Nanobody variants against an Escherichia NleG family effector

The nanobody covered a mostly loop-built surface of its target, an NleG family effector of the Escherichia type III secretion system. Prolines, leucines, threonines and an isoleucine made up much of this patch, with helical stretches and a few charged side chains alongside.

Target sequence: PLNSGYLTPPRPSVMQTELVLEQIEKCSFNVNSSSLRATEEALTCPITLCIPEHGVIMRNAGDSDVCTLYDKESLKHLVNTSSPHPLSREKITESMIVKENSCYFDFTSGSIKNVRGEITRL

Starting nanobody (VHH): QLQLVESGGGLVQAGGSMRLSCAASGSIVGYSAGWHRQAPGKQRELVAAILYDITHYDDSVKGRFTISRDNTKNTVYLQMNSLKVEDTAVYYCARFDVLGISRLYWGQGTQVTVSS

In silico complex, binder last:
């Protein structure tokens, strides 16, 4: 009997990965010129362990308003390797990648937070 | 409280090799960990970081230094080859922890001195 041992996998260039990468490009920003005022600790990327020049803010989990700043290229690499979210272990999704201008630094908690829609609809 | 203890530093001649170790008192699985260094009169700079199987290196050490970890020993390693005098610095182990008050935990540091 033939040993077919091999199935053609579904196209693993899943539209989800490409959508996340596009969102990273759209939401990236130059950290030095940002109006986001935060402590150095809050601006430290969990991947590189330093403050990025080009950053992207990602939710700590899919349902979280608390966010962390990531180095743009390092986050893209994490997504390209299909690695789990560094903090929540979830799959990284497009909705986790948020724009800098929808975020603020909460000095009480020491965290970057995303305001879902309310900044734009007061 | 997480504690990070570096070891393996010392004096080495240029062109030589040295391996640094960082033992953590708690799990490092799934956390970013890495090494920074600070030479006298200079700012602390990233050397290498590792998260999962993803590694990141400063351009000045690429090809010469290798970061790795042993999750069962909660230990991060830095293999340093082809050492140069400009690699002389205090090397600090770091681990990222978003749950703590401080996002980065640092070890006490270990001196690496490269003589010509």
């Amino acid at each position: 009997p033939l040993n077919s041992g091999y199935l053609t996998p579904p196209r693993p260039s899943v539209m989800q990965t490409e959508l996340v990468l596009e969102q990273i490009e759209k939401c990236s920003f130059n950290v030095n010129s940002s109006s986001l005022r935060a402590t150095e600790e809050a601006l430290t990327c969990p991947i590189t362990l330093c403050i990025p020049e080009h950053g992207v803010i990602m939710r700590n989990a899919g349902d979280s308003d608390v966010c962390t700043l990531y180095d743009k290229e390092s986050l893209k690499h994490l997504v390209n390797t299909s690695s789990p979210h560094p903090l929540s272990r979830e799959k990284i999704t497009e909705s986790m990648i948020v724009k800098e201008n929808s975020c603020y630094f909460d000095f009480t908690s020491g965290s970057i937070k995303n305001v879902r829609g309310e900044i734009t609809r007061l | 409280q997480l504690q990070l203890v570096e070891s393996g530093g010392g004096l080495v001649q240029a062109g030589g090799s040295m391996r640094l170790s960082c033992a953590a008192s708690g799990s490092i699985v799934g956390y970013s960990a890495g090494w920074h260094r600070q030479a006298p009169g200079k700012q602390r700079e990233l050397v290498a970081a590792i998260l999962y199987d993803i590694t990141h290196y400063d351009d000045s050490v690429k090809g010469r230094f290798t970061i790795s970890r042993d999750n069962t020993k909660n230990t991060v390693y830095l293999q340093m080859n082809s050492l140069k005098v400009e690699d002389t610095a205090v090397y600090y182990c770091a681990r990222f922890d978003v749950l703590g008050i401080s996002r980065l935990y640092w070890g006490q540091g270990t001196q690496v001195t490269v003589s010509s």

All structures and binding effects here were model predictions, and experiments might show otherwise. Each mutant was made from, and compared with, the best design up to that point, called the template. Residues were numbered sequentially along each chain, without an antibody numbering scheme.

Under F96V, predicted binding to the target was essentially unaffected, and the template was kept. In the binder's CDR3, Phe96 had rested against the target's Pro46 and Leu49, whereas the smaller valine reached only Pro46. Binder His36 and Leu104 also lost their hold on Leu49, but new CDR2 contacts with target His77 and Ile47 may have compensated.

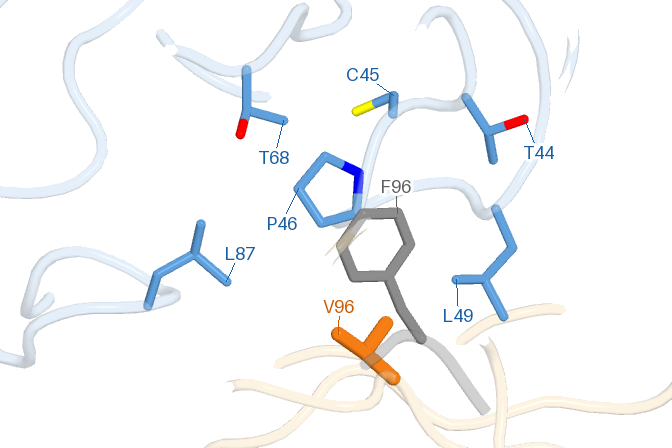
F96V near target Pro46 and Leu49, with the old side chain in gray, the new one in orange and target residues in blue. Each close-up shows one of several predicted models, with close polar atoms joined by dashes; some don't hold up in repeat predictions, and the text doesn't count them.

Judged against the template, I54Q made no real difference to modelled binding and was not adopted. Ile54 in CDR2 had touched the target's His77 and Leu78. Glutamine kept the Leu78 contact, while binder Tyr52 shifted its packing toward target Arg89. The position seemed able to accept a polar side chain.

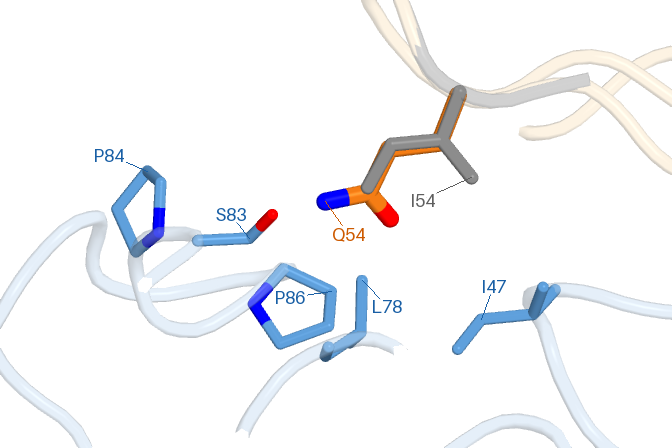
I54Q near target Ile47, Leu78 and Pro86, with the old binder laid onto the new pose.

In the predictions, G34L appeared to compromise binding severely. Gly34 in CDR1 had only grazed the target's Leu49, and the leucine mutant could not be placed reliably on the target. Glycine has no side chain, so there was probably too little room here for a bulky one.

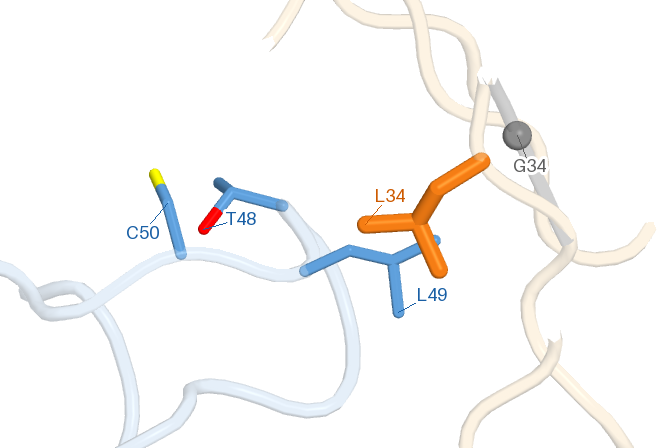
G34L laid onto the earlier design's pose, beside target Thr48, Leu49 and Cys50.

The mutant combining F96V and L104F was predicted to bind less tightly than the template. Both CDR3 positions kept their target partners, Pro46 and Leu49 for residue 96 and Thr44 and Leu49 for residue 104, and Phe104 also reached target Glu41. These contacts did not explain the decline, but since F96V alone had been neutral, L104F was the likelier cause.

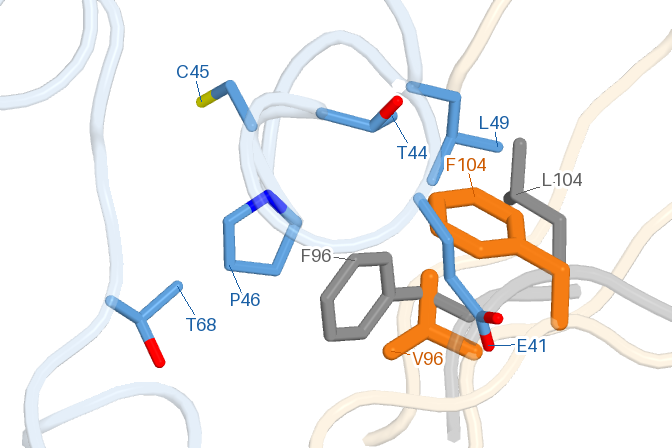
F96V and L104F with target Glu41, Thr44, Pro46 and Leu49.

Under F96D together with S102Y, computed binding was far worse, and no dependable pose emerged. In CDR3, Phe96 had covered the target's Pro46 and Leu49, while Ser102 had just brushed its Glu41. Burying a carboxylate against nonpolar residues is costly, and tyrosine needs much more room than serine, so either change could have been responsible.

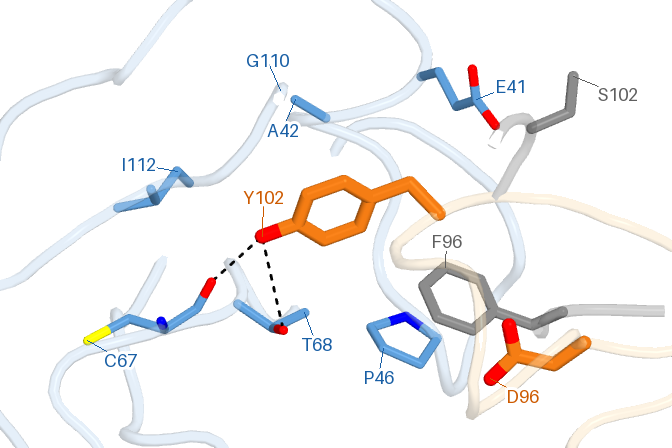
F96D and S102Y with target Glu41, Pro46 and Gly110.

Compared with the template, the pair G34H and Y52S gave greatly diminished predicted binding, with no convincing complex. Tyr52 in CDR2 had lain against the target's Leu78, Ser83 and Pro84 and hydrogen-bonded to its Pro84 backbone and Arg89. Serine could hardly span those residues, but histidine also put bulk at binder position 34, as leucine had, and the two effects could not be separated.

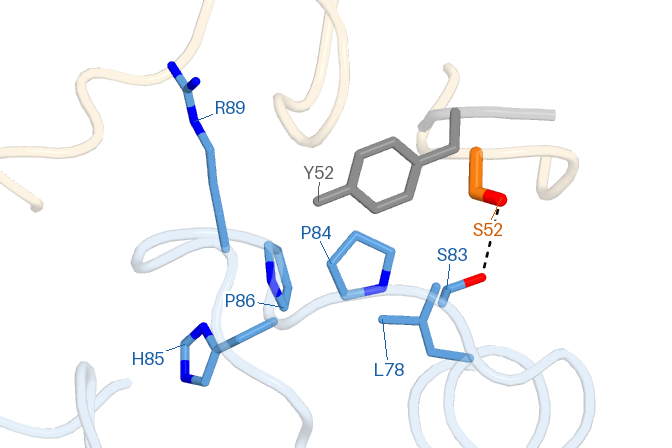
Y52S with target Leu78, Ser83, Pro84 and Arg89.

In the modelling, Y52E appeared to boost binding, and this mutant became the template. Glutamate gave up the tyrosine's packing and hydrogen bonds and only skimmed the target's Pro86 and Arg89. Elsewhere, binder Ser32 and Leu51 settled against target Pro46, and binder Leu46 against target Thr48, though a few other contacts were lost. Removing the ring may have let the nanobody sit better on that loop. Attraction to the positive Arg89 was also plausible, although no salt bridge was seen.

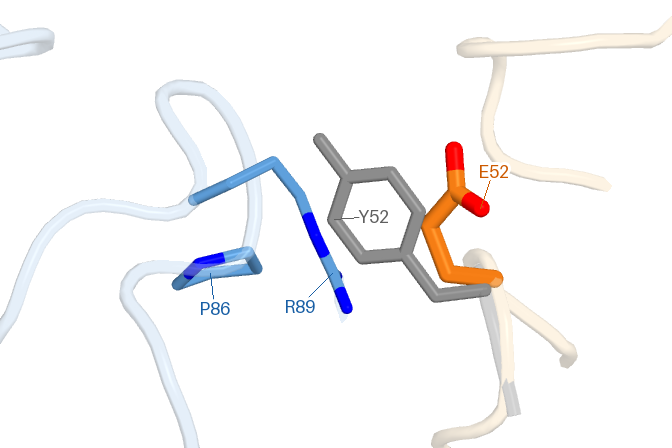
Y52E near target Pro86 and Arg89, with the old binder laid onto the new pose.

The S102D mutant was expected to bind far less tightly than the new template, and its placement was uncertain. Ser102 in CDR3 had by now been resting against the target's Glu41. Aspartate would have set one negative charge beside another, which made repulsion a likely explanation.

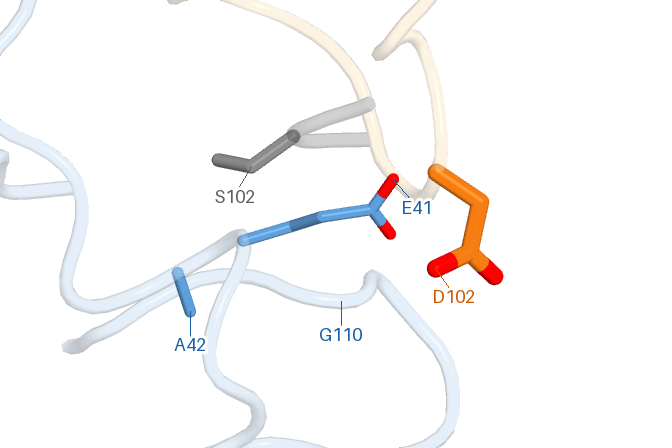
S102D laid onto the earlier design's pose, beside target Glu41, Ala42 and Gly110.

With I54F and H56N, predicted binding was much worse, and no trustworthy pose was found. These CDR2 positions had contacted the target's Leu78 and Thr48, respectively. A rigid ring might have crowded the first site, or the smaller asparagine might have fallen short of the second, but neither change was tested alone.

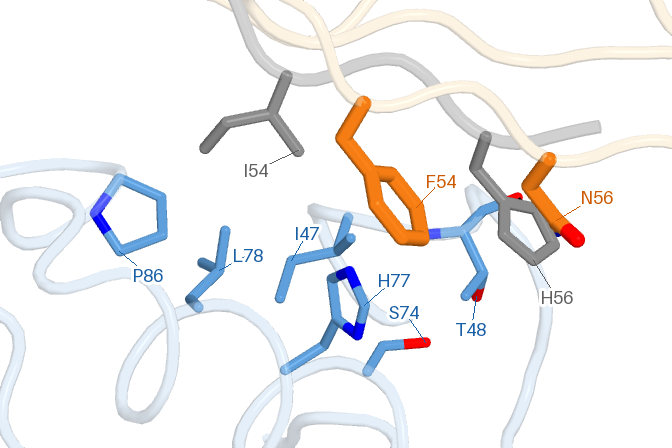
I54F and H56N with target Ile47, Thr48, His77 and Leu78.

Set against the template, A49Y sharply diminished modelled binding. The methyl group of Ala49 in CDR2 had fitted against the target's Thr48 and Leu49. With tyrosine the nanobody had no well-defined position on the target, which suggested that the surfaces met too closely here to admit a ring.

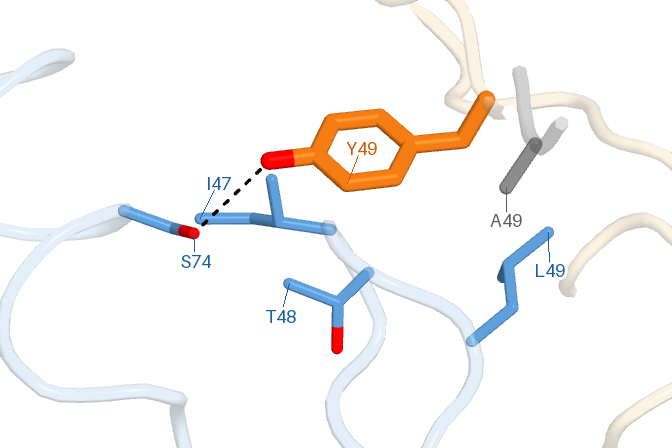
A49Y with target Ile47, Thr48 and Leu49.

By the calculations, F96T appeared to weaken binding greatly. In this template, binder Phe96 had spanned the target's Glu41, Thr44, Pro46 and Leu49, whereas threonine scarcely reached Leu49. The nanobody shifted, separating its Leu51 from target Pro46 and its Val98 from target Leu87, and breaking a hydrogen bond to target Ser111. Threonine was probably too short and polar to replace the ring, although the similarly sized, nonpolar valine had been tolerated in the earlier template.

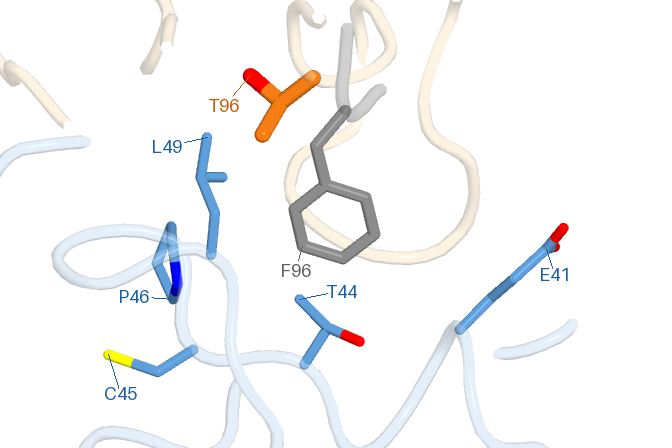
F96T with target Glu41, Thr44, Pro46 and Leu49.

The complex with the A49R and I54V mutant was predicted to be far weaker than the template's, and its geometry was unreliable. In CDR2, Ala49 had sat against target Thr48 and Leu49, and Ile54 against target Leu78. Valine trimmed just one carbon while arginine added length and charge, so crowding at position 49 would fit with A49Y, though the pairing left this unproven.

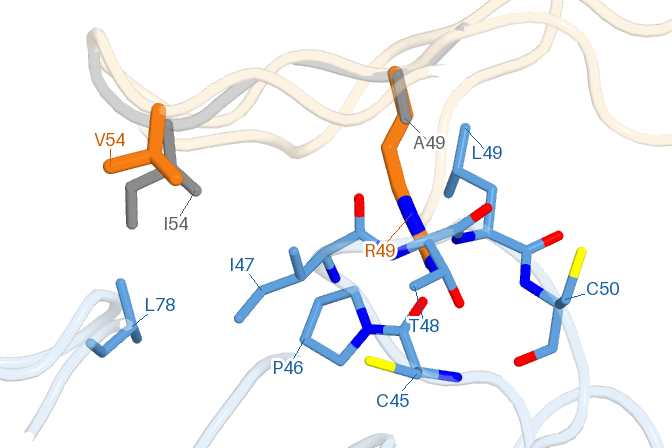
A49R and I54V laid onto the earlier design's pose, near target Thr48, Leu49 and Leu78.

Under S32I, computed binding fell steeply, and the nanobody found no clear seat. Ser32 in CDR1 had both touched the target's Pro46 and hydrogen-bonded to its backbone. Isoleucine lacks the hydroxyl and is larger, so it probably removed that bond and crowded the loop as well.

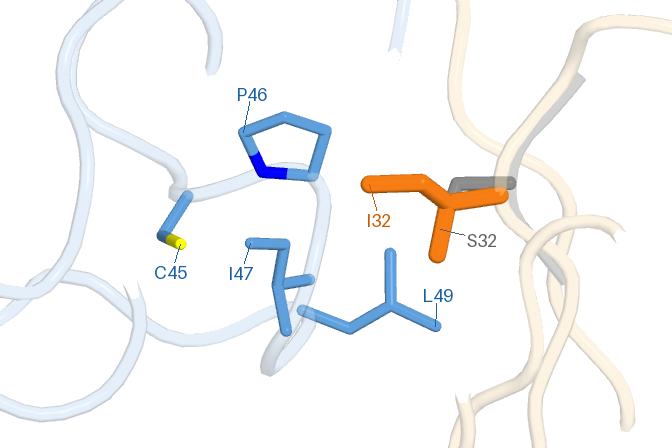
S32I laid onto the earlier design's pose, beside target Pro46, Ile47 and Leu49.

Judged against the template, F96K conferred improved predicted binding and was carried forward alongside Y52E. Like the phenylalanine, this CDR3 lysine lay against the target's Thr44, Pro46 and Leu49, but it also hydrogen-bonded to the target backbone at Glu41 and Thr44. Binder Val98 gained contact with Pro46, and binder Ser102 bonded to Glu41 as binder Leu104 lost its bond there. Lysine's long hydrocarbon stem apparently stood in for the ring while its amino group reached backbone carbonyls.

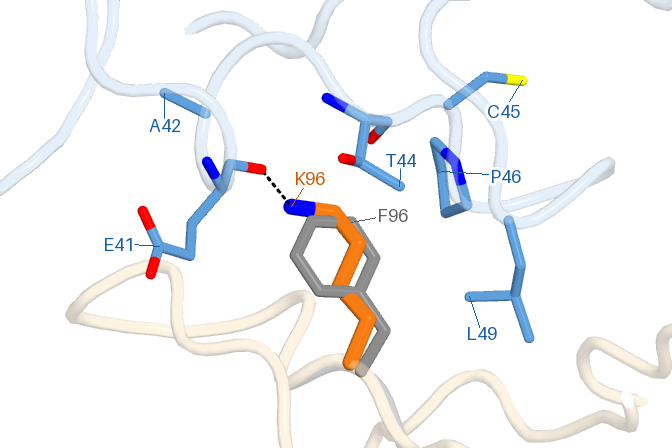
F96K with target Glu41, Thr44, Pro46 and Leu49.

In the predictions, A94I with S102P appeared to strengthen binding, and both CDR3 changes entered the template. Ala94 had hardly reached the target's Leu49, whereas isoleucine packed against it. Pro102 traded the serine's hydrogen bond to the target's Glu41 backbone for packing against Glu41 and Gly110, and binder Leu104 gained target Glu40 and Thr44. Better filling beside Leu49 or a stiffer loop could each have helped, so the credit belonged to the pair.

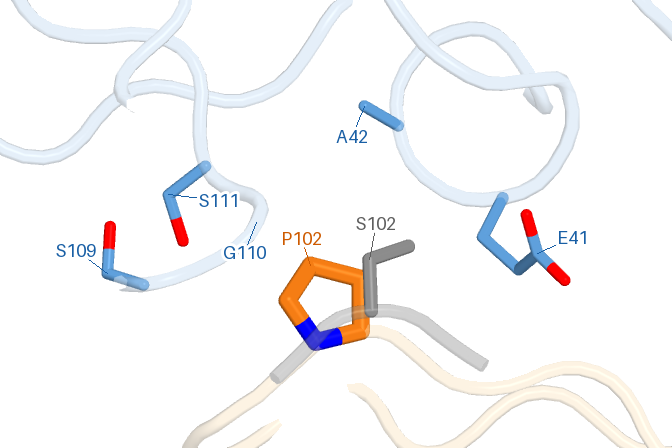
S102P with target Glu41, Ser109 and Gly110.

The L104F mutant was modelled as binding less tightly than this template. Leu104 in CDR3 had contacted the target's Glu40, Glu41 and Thr44. Phenylalanine lost Glu40, and binder His56 parted from target Ile47. Together with the earlier double mutant, this suggested that branched leucine fitted the site better than a flat ring.

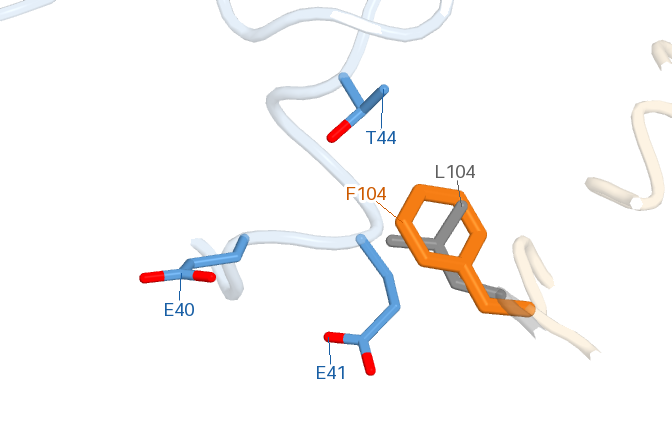
L104F with target Glu40, Glu41 and Thr44.

Under L51K, predicted binding was far worse. Leu51 in CDR2 had bridged the target's Pro46 and Pro86. Lysine stayed against Pro86 and even hydrogen-bonded to its backbone, but let go of Pro46. The new bond probably could not repay the cost of placing a charge at this nonpolar site.

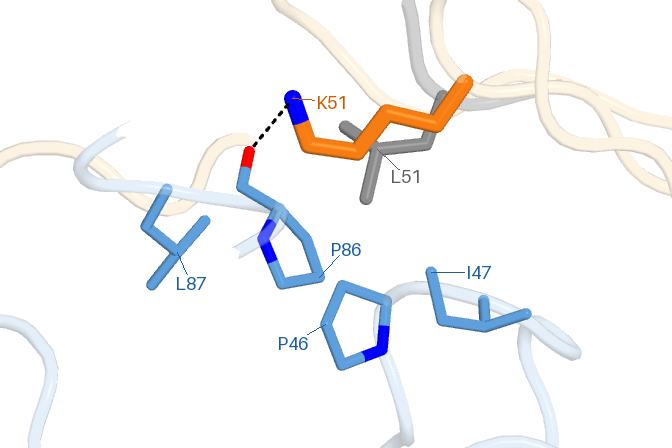
L51K with target Pro46, Ile47, Pro86 and Leu87.

The best design overall carried Y52E, A94I, F96K and S102P. It was predicted to bind far better than the starting nanobody, and its interface was modelled with confidence.

Final sequence: QLQLVESGGGLVQAGGSMRLSCAASGSIVGYSAGWHRQAPGKQRELVAAILEDITHYDDSVKGRFTISRDNTKNTVYLQMNSLKVEDTAVYYCIRKDVLGIPRLYWGQGTQVTVSS

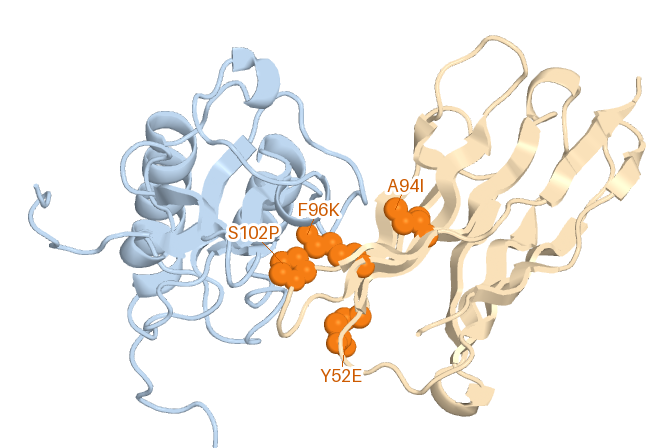
The whole final complex, with the target in pale blue, the binder in pale orange and the side chains changed by Y52E, A94I, F96K and S102P as orange spheres.

Overall, the predictions favored a binder that fitted closely around the target loop from Thr44 to Cys50 and hydrogen-bonded to its backbone. Binder Ser32, His36 and Lys96 supplied those bonds, and position 96 did best with a long side chain able both to pack and to donate hydrogen bonds. Aliphatic residues suited the binder positions around them: Leu51 against target Pro46 and Pro86, Leu104 by target Glu40 and Glu41, and Ile94 on target Leu49, the last tested only with Pro102. In CDR2, glutamate was preferred to tyrosine at 52 despite touching less of the target, and position 54 tolerated glutamine.

The predictions also favored keeping the binder's Ser32, Gly34 and Ala49 small. They argued against lysine at 51, threonine at 96, phenylalanine at 104, and a negative charge at 102 facing the target's Glu41.